Biochemist: A lone tryptophan sits near the N-terminus of our target, a KOW domain-containing protein from Enterococcus, within the site facing an antibody Fv. Numbering runs sequentially along each chain.

The target is: MVFNTWKKIVPSEKGEAFHVGQKVSVVGQSQAANGTIDALLVNTAVVLMEEEQEKQVIKYEHLVTL

The starting Fv is: VH: QVQLQESGPGLVKPSETLSLTCTVSGGSISEDEVLWGWIRQPPGKGLEWIGSIFIRELYYYNPSLKSRVTISVDTSKNQFSLKMNSMTAADTAVYYCAREYFYFDDDDPGPLAYYGEYWGQGTLVTVSS VL: QSALTQPPSVSGAPGQRVAISCTGSSANTGSLSAVHWYQQLPRTAPKLLIYGGKKRPSGVPDRFSGSQSGTSASLVITGLQPEDEADYFCQSYDRSLKSSVFGTGTKVTVL

The two are predicted to dock like this:
């Protein structure tokens, strides 16, 4: 059995505008896609995409709050 | 400078499970916003992406291999590993581990491609009776 | 079949210019996602040469350049040198497959 120790991640200034569980829209594609923030990283968030039910890694500048 | 080294058996019998380990030095496997991946290359052929792990065990697998592949991380040893079940002769290849990054296009903000910044030397795995 | 097609080989004399194409083969693909290029010298691991279509990592000579438009990408080597004799692979992300894919590979021969 392996127990992993992960370092604590502090979001950058751009990430301070968001919180885990927040609903967001991912913009910059031909159509916006909605999701929910699963984790906040330094420059990106892990977003659970609503339609695909998949987690994706998205830069904060491409997220808009809903 | 980050260095990666593959280790594991060079010979695997058909139907058995391949187990490989990649040891990372000169950097931490717990570094955020990077991926740790496995790529293979059959002798004389091209490259095939197997899968990658991103922070806290978020996994991406090649759909053609997903049913028999598992990638895992051991942060205490600064290592990540590949297990591939049900090996056949078609799985004979050089196996590489790599540190990877997402590339983000301004017009397409989702992950576009994983690219391998640093690669191990590779280890040949032969599947033979 | 690979989703990214490259010519099997190209050749040039020392000092000449060669170009390697990388073309998406997916029926549903309009534009390629960002394309990365790797050089693989004989019996060695691939080495990142170009990322994001045109960006060079530190240590890669500026005689290597990349460009990308629509469904294809190109790697250009100017001032071809004997040490450039290698296999070259493109790589991109296929959104429909949800998979990273590599091109079919191109052998560059220096005459």
């Amino acid at each position: 059995m392996v127990f992993n120790t992960w370092k604590k991640i502090v979001p950058s200034e751009k990430g301070e505008a968001f919180h885990v569980g927040q609903k967001v829209s991912v913009v910059g594609q031909s159509q916006a896609a909605n999701g929910t923030i699963d984790a906040l990283l330094v420059n990106t968030a892990v977003v659970l995409m609503e339609e695909e039910q998949e987690k994706q890694v998205i830069k904060y500048e491409h997220l808009v709050t809903l | 400078q980050v260095q990666l080294q593959e280790s594991g058996p060079g010979l695997v019998k058909p139907s058995e499970t391949l187990s490989l380990t990649c040891t990372v030095s000169g950097g931490s496997i717990s570094e955020d916003e990077v991926l740790w991946g496995w790529i293979r290359q059959p002798p004389g052929k091209g490259l095939e992406w197997i899968g990658s792990i991103f922070i806290r065990e978020l996994y991406y697998y090649n759909p053609s291999l997903k049913s028999r592949v598992t990638i895992s991380v051991d942060t205490s040893k600064n290592q990540f590993s590949l297990k591939m079940n049900s090996m056949t002769a078609a799985d004979t290849a050089v196996y590489y581990c790599a540190r990877e990054y997402f590339y983000f296009d301004d017009d397409d903000p989702g992950p576009l491609a994983y690219y391998g910044e640093y690669w191990g030397q590779g280890t040949l795995v032969t599947v033979s009776s | 079949q690979s989703a990214l097609t490259q010519p099997p080989s190209v050749s040039g004399a020392p000092g000449q210019r060669v170009a390697i194409s990388c073309t998406g083969s997916s029926a549903n693909t309009g534009s390629l996602s960002a394309v990365h290029w790797y050089q693989q010298l004989p019996r060695t691991a691939p080495k990142l040469l170009i990322y994001g279509g045109k960006k060079r990592p530190s240590g890669v000579p500026d005689r290597f350049s990349g460009s990308q438009s629509g469904t294809s990408a190109s790697l250009v080597i100017t001032g071809l040198q004997p040490e450039d004799e290698a296999d070259y692979f493109c790589q991109s992300y296929d959104r429909s497959l949800k998979s990273s894919v590599f091109g079919t590979g191109t052998k560059v021969t220096v005459l």

Structural biologist: Every complex here is modelled, and every binding outcome is predicted from those models, with nothing measured. Initially, that tryptophan, target Trp6, lies against heavy-chain Arg56 and Val73. Heavy-chain Glu33 hydrogen-bonds to the target backbone from Val42 to Thr44, while heavy-chain phenylalanines gather around target Val57.

Biochemist: Does binding rise with heavy-chain Asp107→Tyr?

Structural biologist: No, it is predicted to stay flat. Either side chain at this CDR-H3 position only grazes target Gln29, so the starting design remains the incumbent.

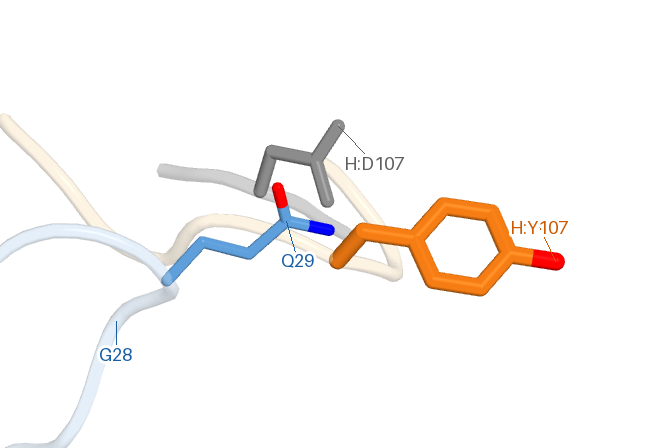
Heavy-chain Asp107→Tyr near target Gly28 and Gln29, with the old side chain gray, the new one orange and target residues blue. Dashes in these pictures mark polar contacts in a single prediction; a bond that most other predictions lack is treated as absent in the text.

Biochemist: How would a variant carrying heavy-chain Glu33→Asp + Pro109→Leu fare?

Structural biologist: Likely worse than the incumbent. No reliable pose emerges, so the new contacts are unknown. Aspartate may be too short for the CDR-H1 hydrogen bonds, or leucine may fit poorly where the CDR-H3 proline meets target Val26 and His62.

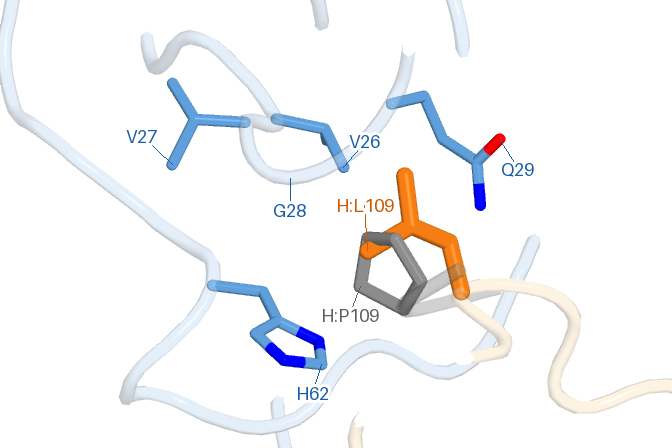
Heavy-chain Pro109→Leu with target Val26, Gln29 and His62.

Biochemist: How does heavy-chain Gly110→Thr change affinity?

Structural biologist: Predicted affinity is about unchanged. The CDR-H3 glycine brushes target Ile58, whereas threonine hydrogen-bonds to target Gln29 and Gln56. Losses may offset that: heavy-chain Phe104 leaves target Val57, and light-chain Lys98 loses its salt bridge to target Glu54.

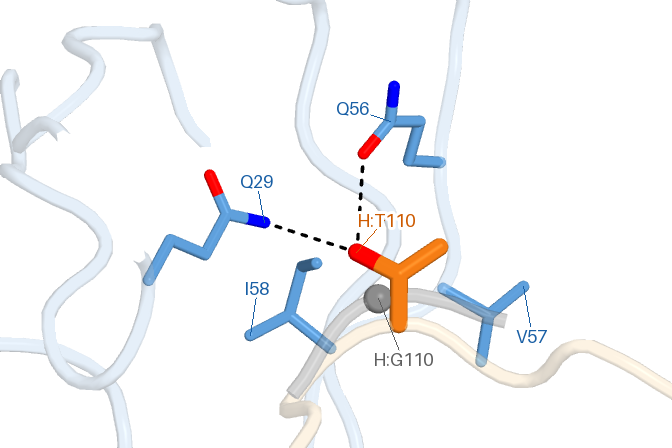
Heavy-chain Gly110→Thr with target Gln29, Gln56 and Ile58.

Biochemist: Would heavy-chain Asp32→Ser + Ile55→Phe raise or lower binding?

Structural biologist: Raise it, by prediction, making this the new incumbent. In CDR-H2, isoleucine reaches only target Ile9, while phenylalanine also covers Ala39, Leu41 and Val46. In CDR-H1, serine keeps target Ile9 but releases Val42. The ring plausibly fills a hydrophobic patch better, though neither mutation is tested alone.

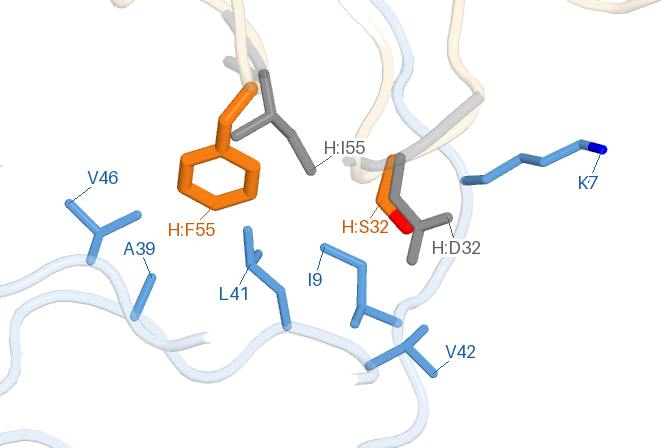
Heavy-chain Asp32→Ser + Ile55→Phe with target Ile9, Ala39, Leu41, Val42 and Val46.

Biochemist: Suppose heavy-chain Ser32→Ala goes in. What happens?

Structural biologist: Computed binding stays put, and serine remains. Both residues rest against target Ile9, suggesting that the hydroxyl contributes little.

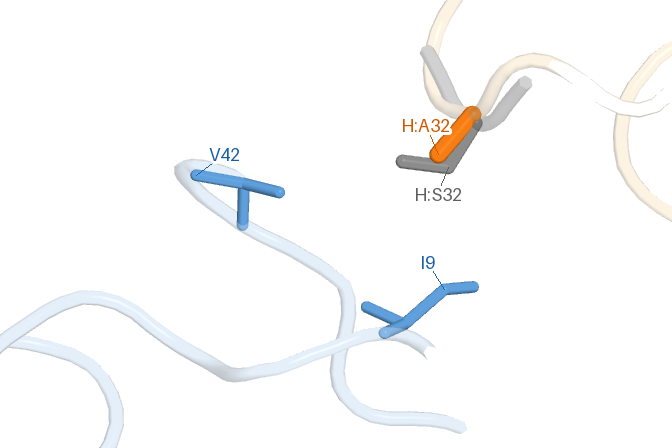
Heavy-chain Ser32→Ala beside target Ile9 and Val42.

Biochemist: Does binding rise after heavy-chain Phe104→Asn + light-chain Arg95→Leu?

Structural biologist: No, it is predicted to fall sharply. The CDR-H3 ring lies across target Thr44, Val57 and Lys59, whereas asparagine offers only a backbone hydrogen bond to Lys59, and the pose shifts. Light-chain position 95 has no stable target contact either way, so I suspect the missing ring, although this pair cannot establish that.

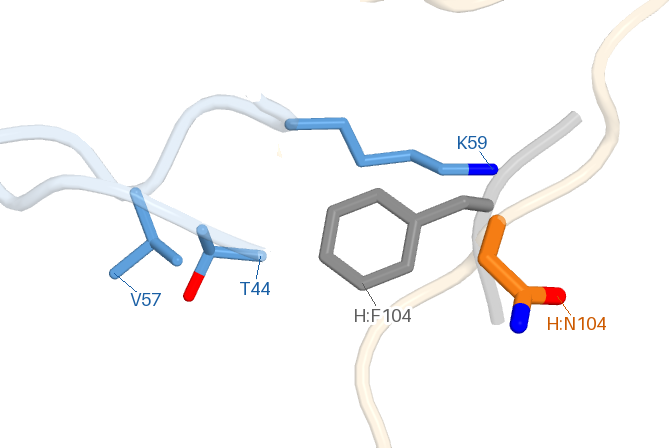
Heavy-chain Phe104→Asn with target Thr44, Val57 and Lys59.

Biochemist: How would heavy-chain Phe55→Ile + Glu57→Gly compare with the incumbent?

Structural biologist: Likely worse. Isoleucine retains target Leu41 but gives up Ile9, Ala39 and Val46, while glycine removes a glancing contact with target Asn4. That fits the patch preferring a larger side chain, though glycine could also loosen CDR-H2.

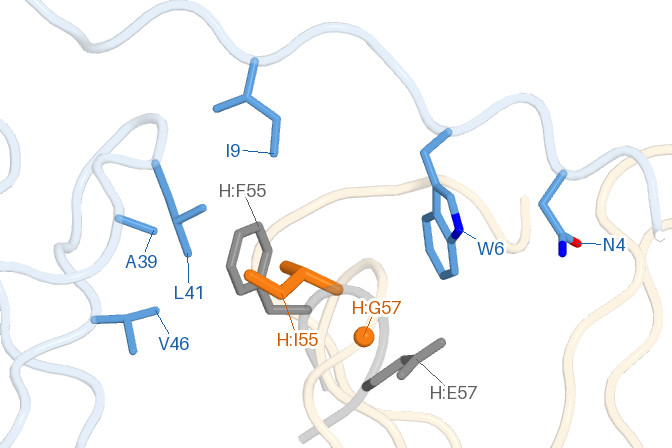
Heavy-chain Phe55→Ile + Glu57→Gly with target Asn4, Ile9, Ala39, Leu41 and Val46.

Biochemist: What does heavy-chain Phe104→Asp do to affinity?

Structural biologist: It is expected to lower it. Aspartate forms a salt bridge with target Lys59 but abandons Thr44 and Val57. Pairing charges apparently cannot replace the surface the ring covers.

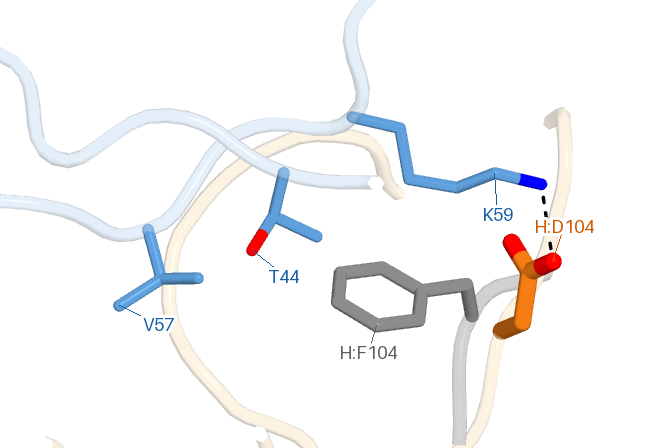
Heavy-chain Phe104→Asp with target Thr44, Val57 and Lys59.

Biochemist: Would heavy-chain Ser32→Phe + Pro111→Tyr move binding up or down?

Structural biologist: Neither, in the prediction. Phenylalanine adds target Lys7 and Val42 to the Ile9 contact, but in CDR-H3, tyrosine trades proline's contact with target Val57 for a faint touch on Gln31. Gain and loss may cancel.

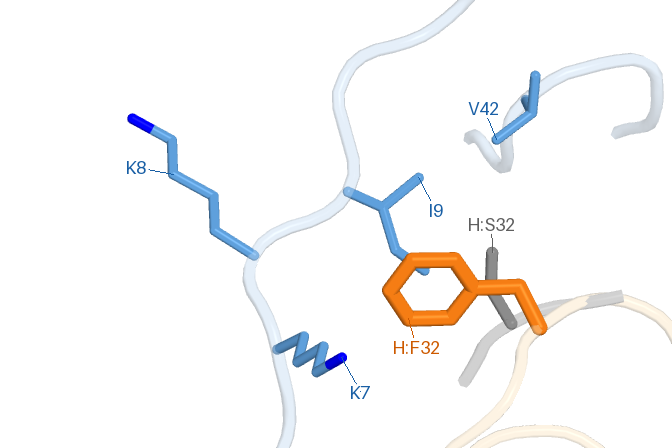
Heavy-chain Ser32→Phe with target Lys7, Ile9 and Val42.

Biochemist: What happens with heavy-chain Arg56→Trp + Pro109→His?

Structural biologist: Modelled binding decreases. The new CDR-H2 tryptophan keeps target Trp6 and adds Val46, but histidine loses proline's seat against target Val26, Gln29 and His62. The pose shifts, and heavy-chain Phe55 comes off target Ile9. Either mutation could be responsible.

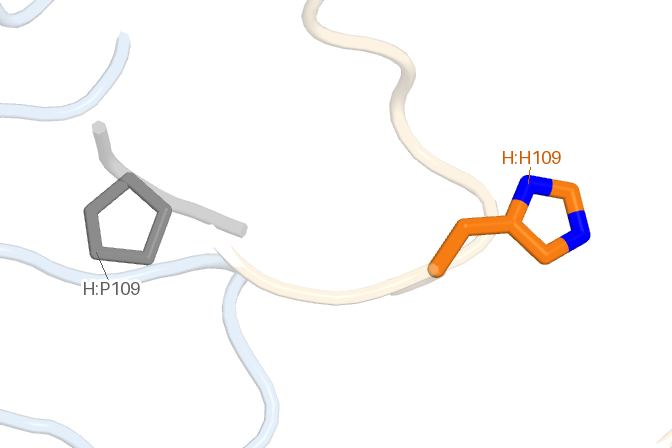
Heavy-chain Pro109→His, with the old binder laid onto the new pose and no target residue close enough to draw.

Biochemist: Does heavy-chain Arg56→Lys + Phe104→Tyr increase binding?

Structural biologist: No, predicted binding holds level, and the incumbent stays. Lysine meets target Trp6 as arginine does, and tyrosine keeps target Thr44 and Lys59, though not Val57. Preserving the positive charge and the aromatic ring seems sufficient.

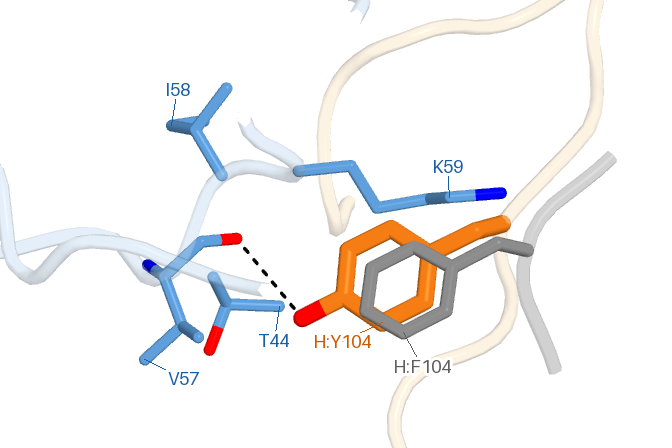
Heavy-chain Phe104→Tyr with target Thr44, Val57 and Lys59.

Biochemist: Were the binder to carry heavy-chain Phe104→Pro + Asp106→Glu, how would it fare?

Structural biologist: Likely worse. Proline holds target Lys59, partly through a backbone hydrogen bond, but loses Thr44 and Val57. Where aspartate skims target Lys59 and His62, the longer glutamate approaches target Glu61. Lost packing and charge repulsion may both contribute.

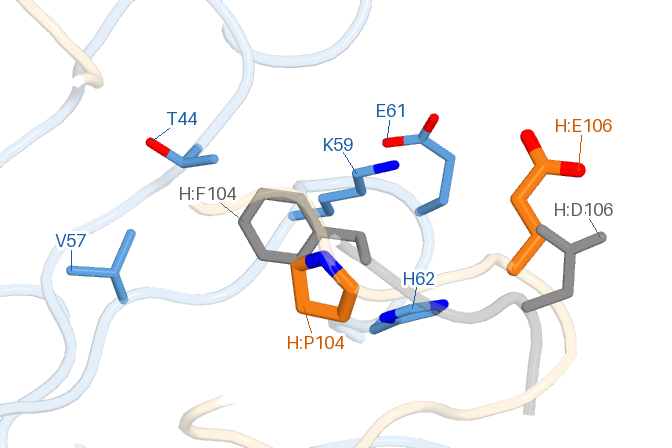
Heavy-chain Phe104→Pro + Asp106→Glu with target Thr44, Val57, Lys59 and Glu61.

Biochemist: How does heavy-chain Arg56→Thr affect affinity?

Structural biologist: It lowers the computed affinity. Threonine loses target Trp6 and scarcely reaches Leu41 and Val46, so it seems too short. Heavy-chain Thr75, in the framework, also loses a hydrogen bond to target Asn4.

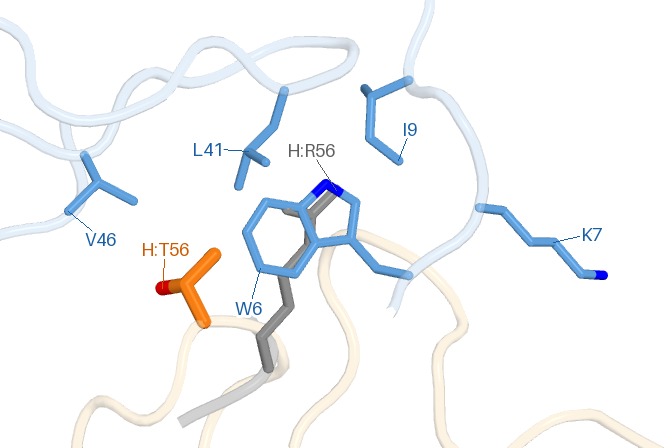
Heavy-chain Arg56→Thr with target Trp6, Leu41 and Val46.

Biochemist: Would heavy-chain Gly110→Thr + light-chain Ala34→Gly raise or lower binding?

Structural biologist: The prediction is a rise, and both mutations join the incumbent. Threonine exchanges marginal contacts with target Val57 and Ile58 for equally marginal ones with Gln29 and Gln56. The CDR-L1 position makes no lasting contact before or after. Elsewhere, heavy-chain Glu57 gains a salt bridge to target Lys55 but nears the like-charged Asp38. Since threonine alone is neutral in the starting design, the light-chain glycine may help indirectly, but the contacts leave the cause unclear.

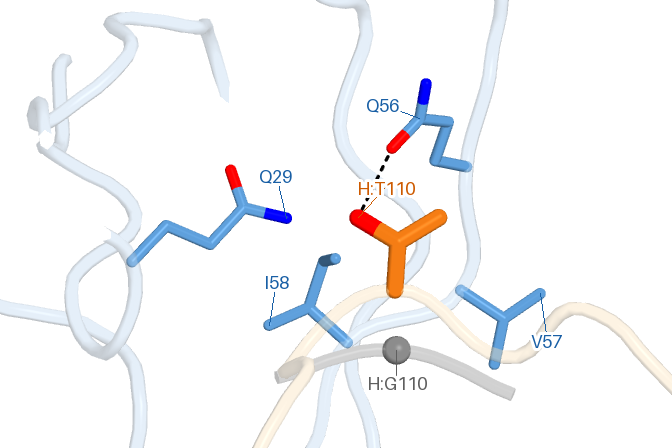
Heavy-chain Gly110→Thr with target Gln29, Gln56, Val57 and Ile58.

Biochemist: And what happens to binding with heavy-chain Tyr60→Lys?

Structural biologist: Predicted binding increases, and this variant becomes the incumbent. The CDR-H2 tyrosine only grazes target Val57, while lysine hydrogen-bonds to target Gln56 and the backbone of Lys55. A flexible donor seems to suit this polar strand. Nearby, heavy-chain Phe54, Phe55 and Glu57 pick up contacts with target Lys55, Val46 and Asn4, respectively.

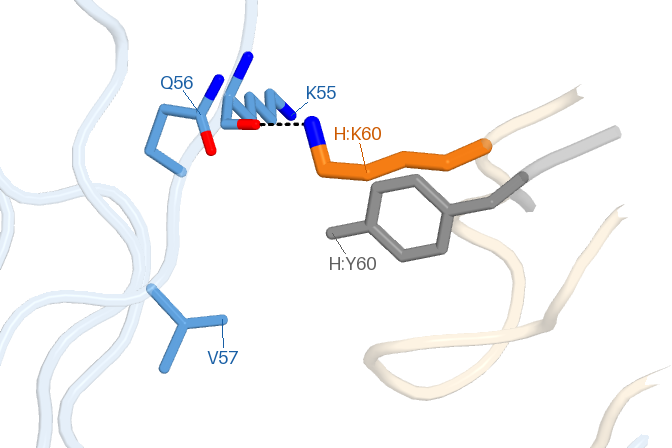
Heavy-chain Tyr60→Lys with target Lys55, Gln56 and Val57.

Biochemist: Does binding rise after heavy-chain Arg56→Ile?

Structural biologist: No, it is predicted to drop steeply. Isoleucine still touches target Trp6, but heavy-chain Phe54, Phe55 and Glu57 lose the contacts they just gained. Touching the tryptophan appears insufficient, and a branched, uncharged residue may unsettle the loop.

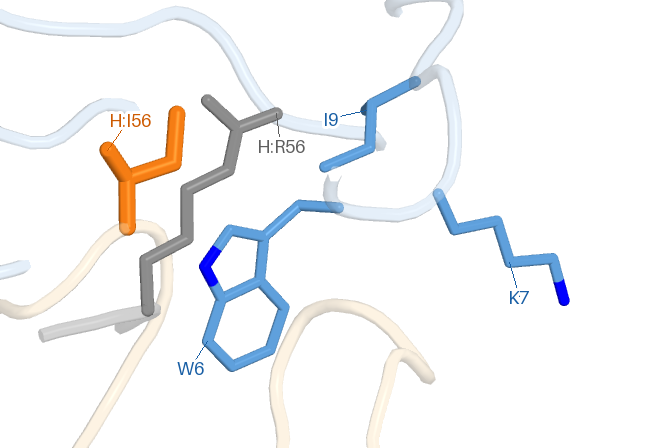
Heavy-chain Arg56→Ile with target Trp6, Lys7 and Ile9.

Biochemist: How would heavy-chain Arg56→Ile + Gly116→Ala fare against the incumbent?

Structural biologist: Likely far worse. Isoleucine again keeps target Trp6 while the same neighboring contacts disappear. Neither glycine nor alanine at the CDR-H3 position steadily engages the target, and there is no sign of rescue.

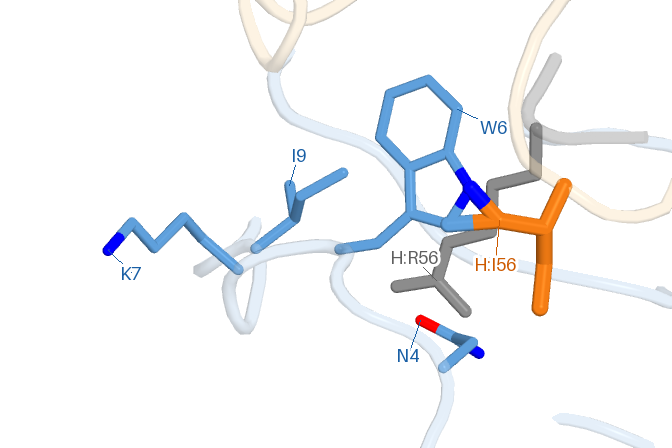
Heavy-chain Arg56→Ile with target Asn4, Trp6, Lys7 and Ile9.

Biochemist: Which design comes out best overall?

Structural biologist: The one carrying heavy-chain Asp32→Ser + Ile55→Phe + Tyr60→Lys + Gly110→Thr and light-chain Ala34→Gly. It is predicted to bind far better than the start, with moderate confidence in its modelled interface.

Its sequence is: VH: QVQLQESGPGLVKPSETLSLTCTVSGGSISESEVLWGWIRQPPGKGLEWIGSIFFRELYKYNPSLKSRVTISVDTSKNQFSLKMNSMTAADTAVYYCAREYFYFDDDDPTPLAYYGEYWGQGTLVTVSS VL: QSALTQPPSVSGAPGQRVAISCTGSSANTGSLSGVHWYQQLPRTAPKLLIYGGKKRPSGVPDRFSGSQSGTSASLVITGLQPEDEADYFCQSYDRSLKSSVFGTGTKVTVL

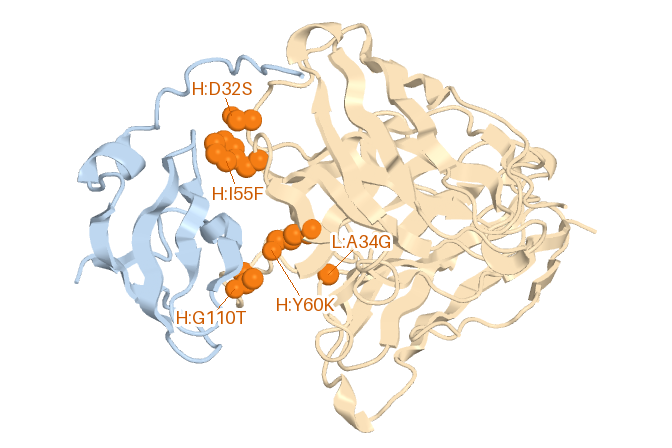
The whole final complex, with the target pale blue, the binder pale orange and side chains that differ from the start as orange spheres.

Biochemist: So what does this target want from a binder?

Structural biologist: The predictions favor an interface carried by the heavy chain, with aromatic rings at its position 55, over target Ile9, Ala39, Leu41 and Val46, and at its position 104, against target Thr44 and Lys59. Beside target Trp6, they favor a long, positive side chain at heavy-chain 56, either arginine or apparently lysine. Lysine at heavy-chain 60 supplies hydrogen bonds to target Lys55 and Gln56.

They also support keeping heavy-chain Glu33 and Pro109, though that evidence comes only from paired mutations. Heavy-chain 32 and 107 look tolerant, and heavy-chain Thr110 shows a benefit only alongside light-chain Gly34. The changes to avoid, on these predictions, are beta-branched residues at heavy-chain 56 and removal of the ring at heavy-chain 104, even in exchange for a salt bridge.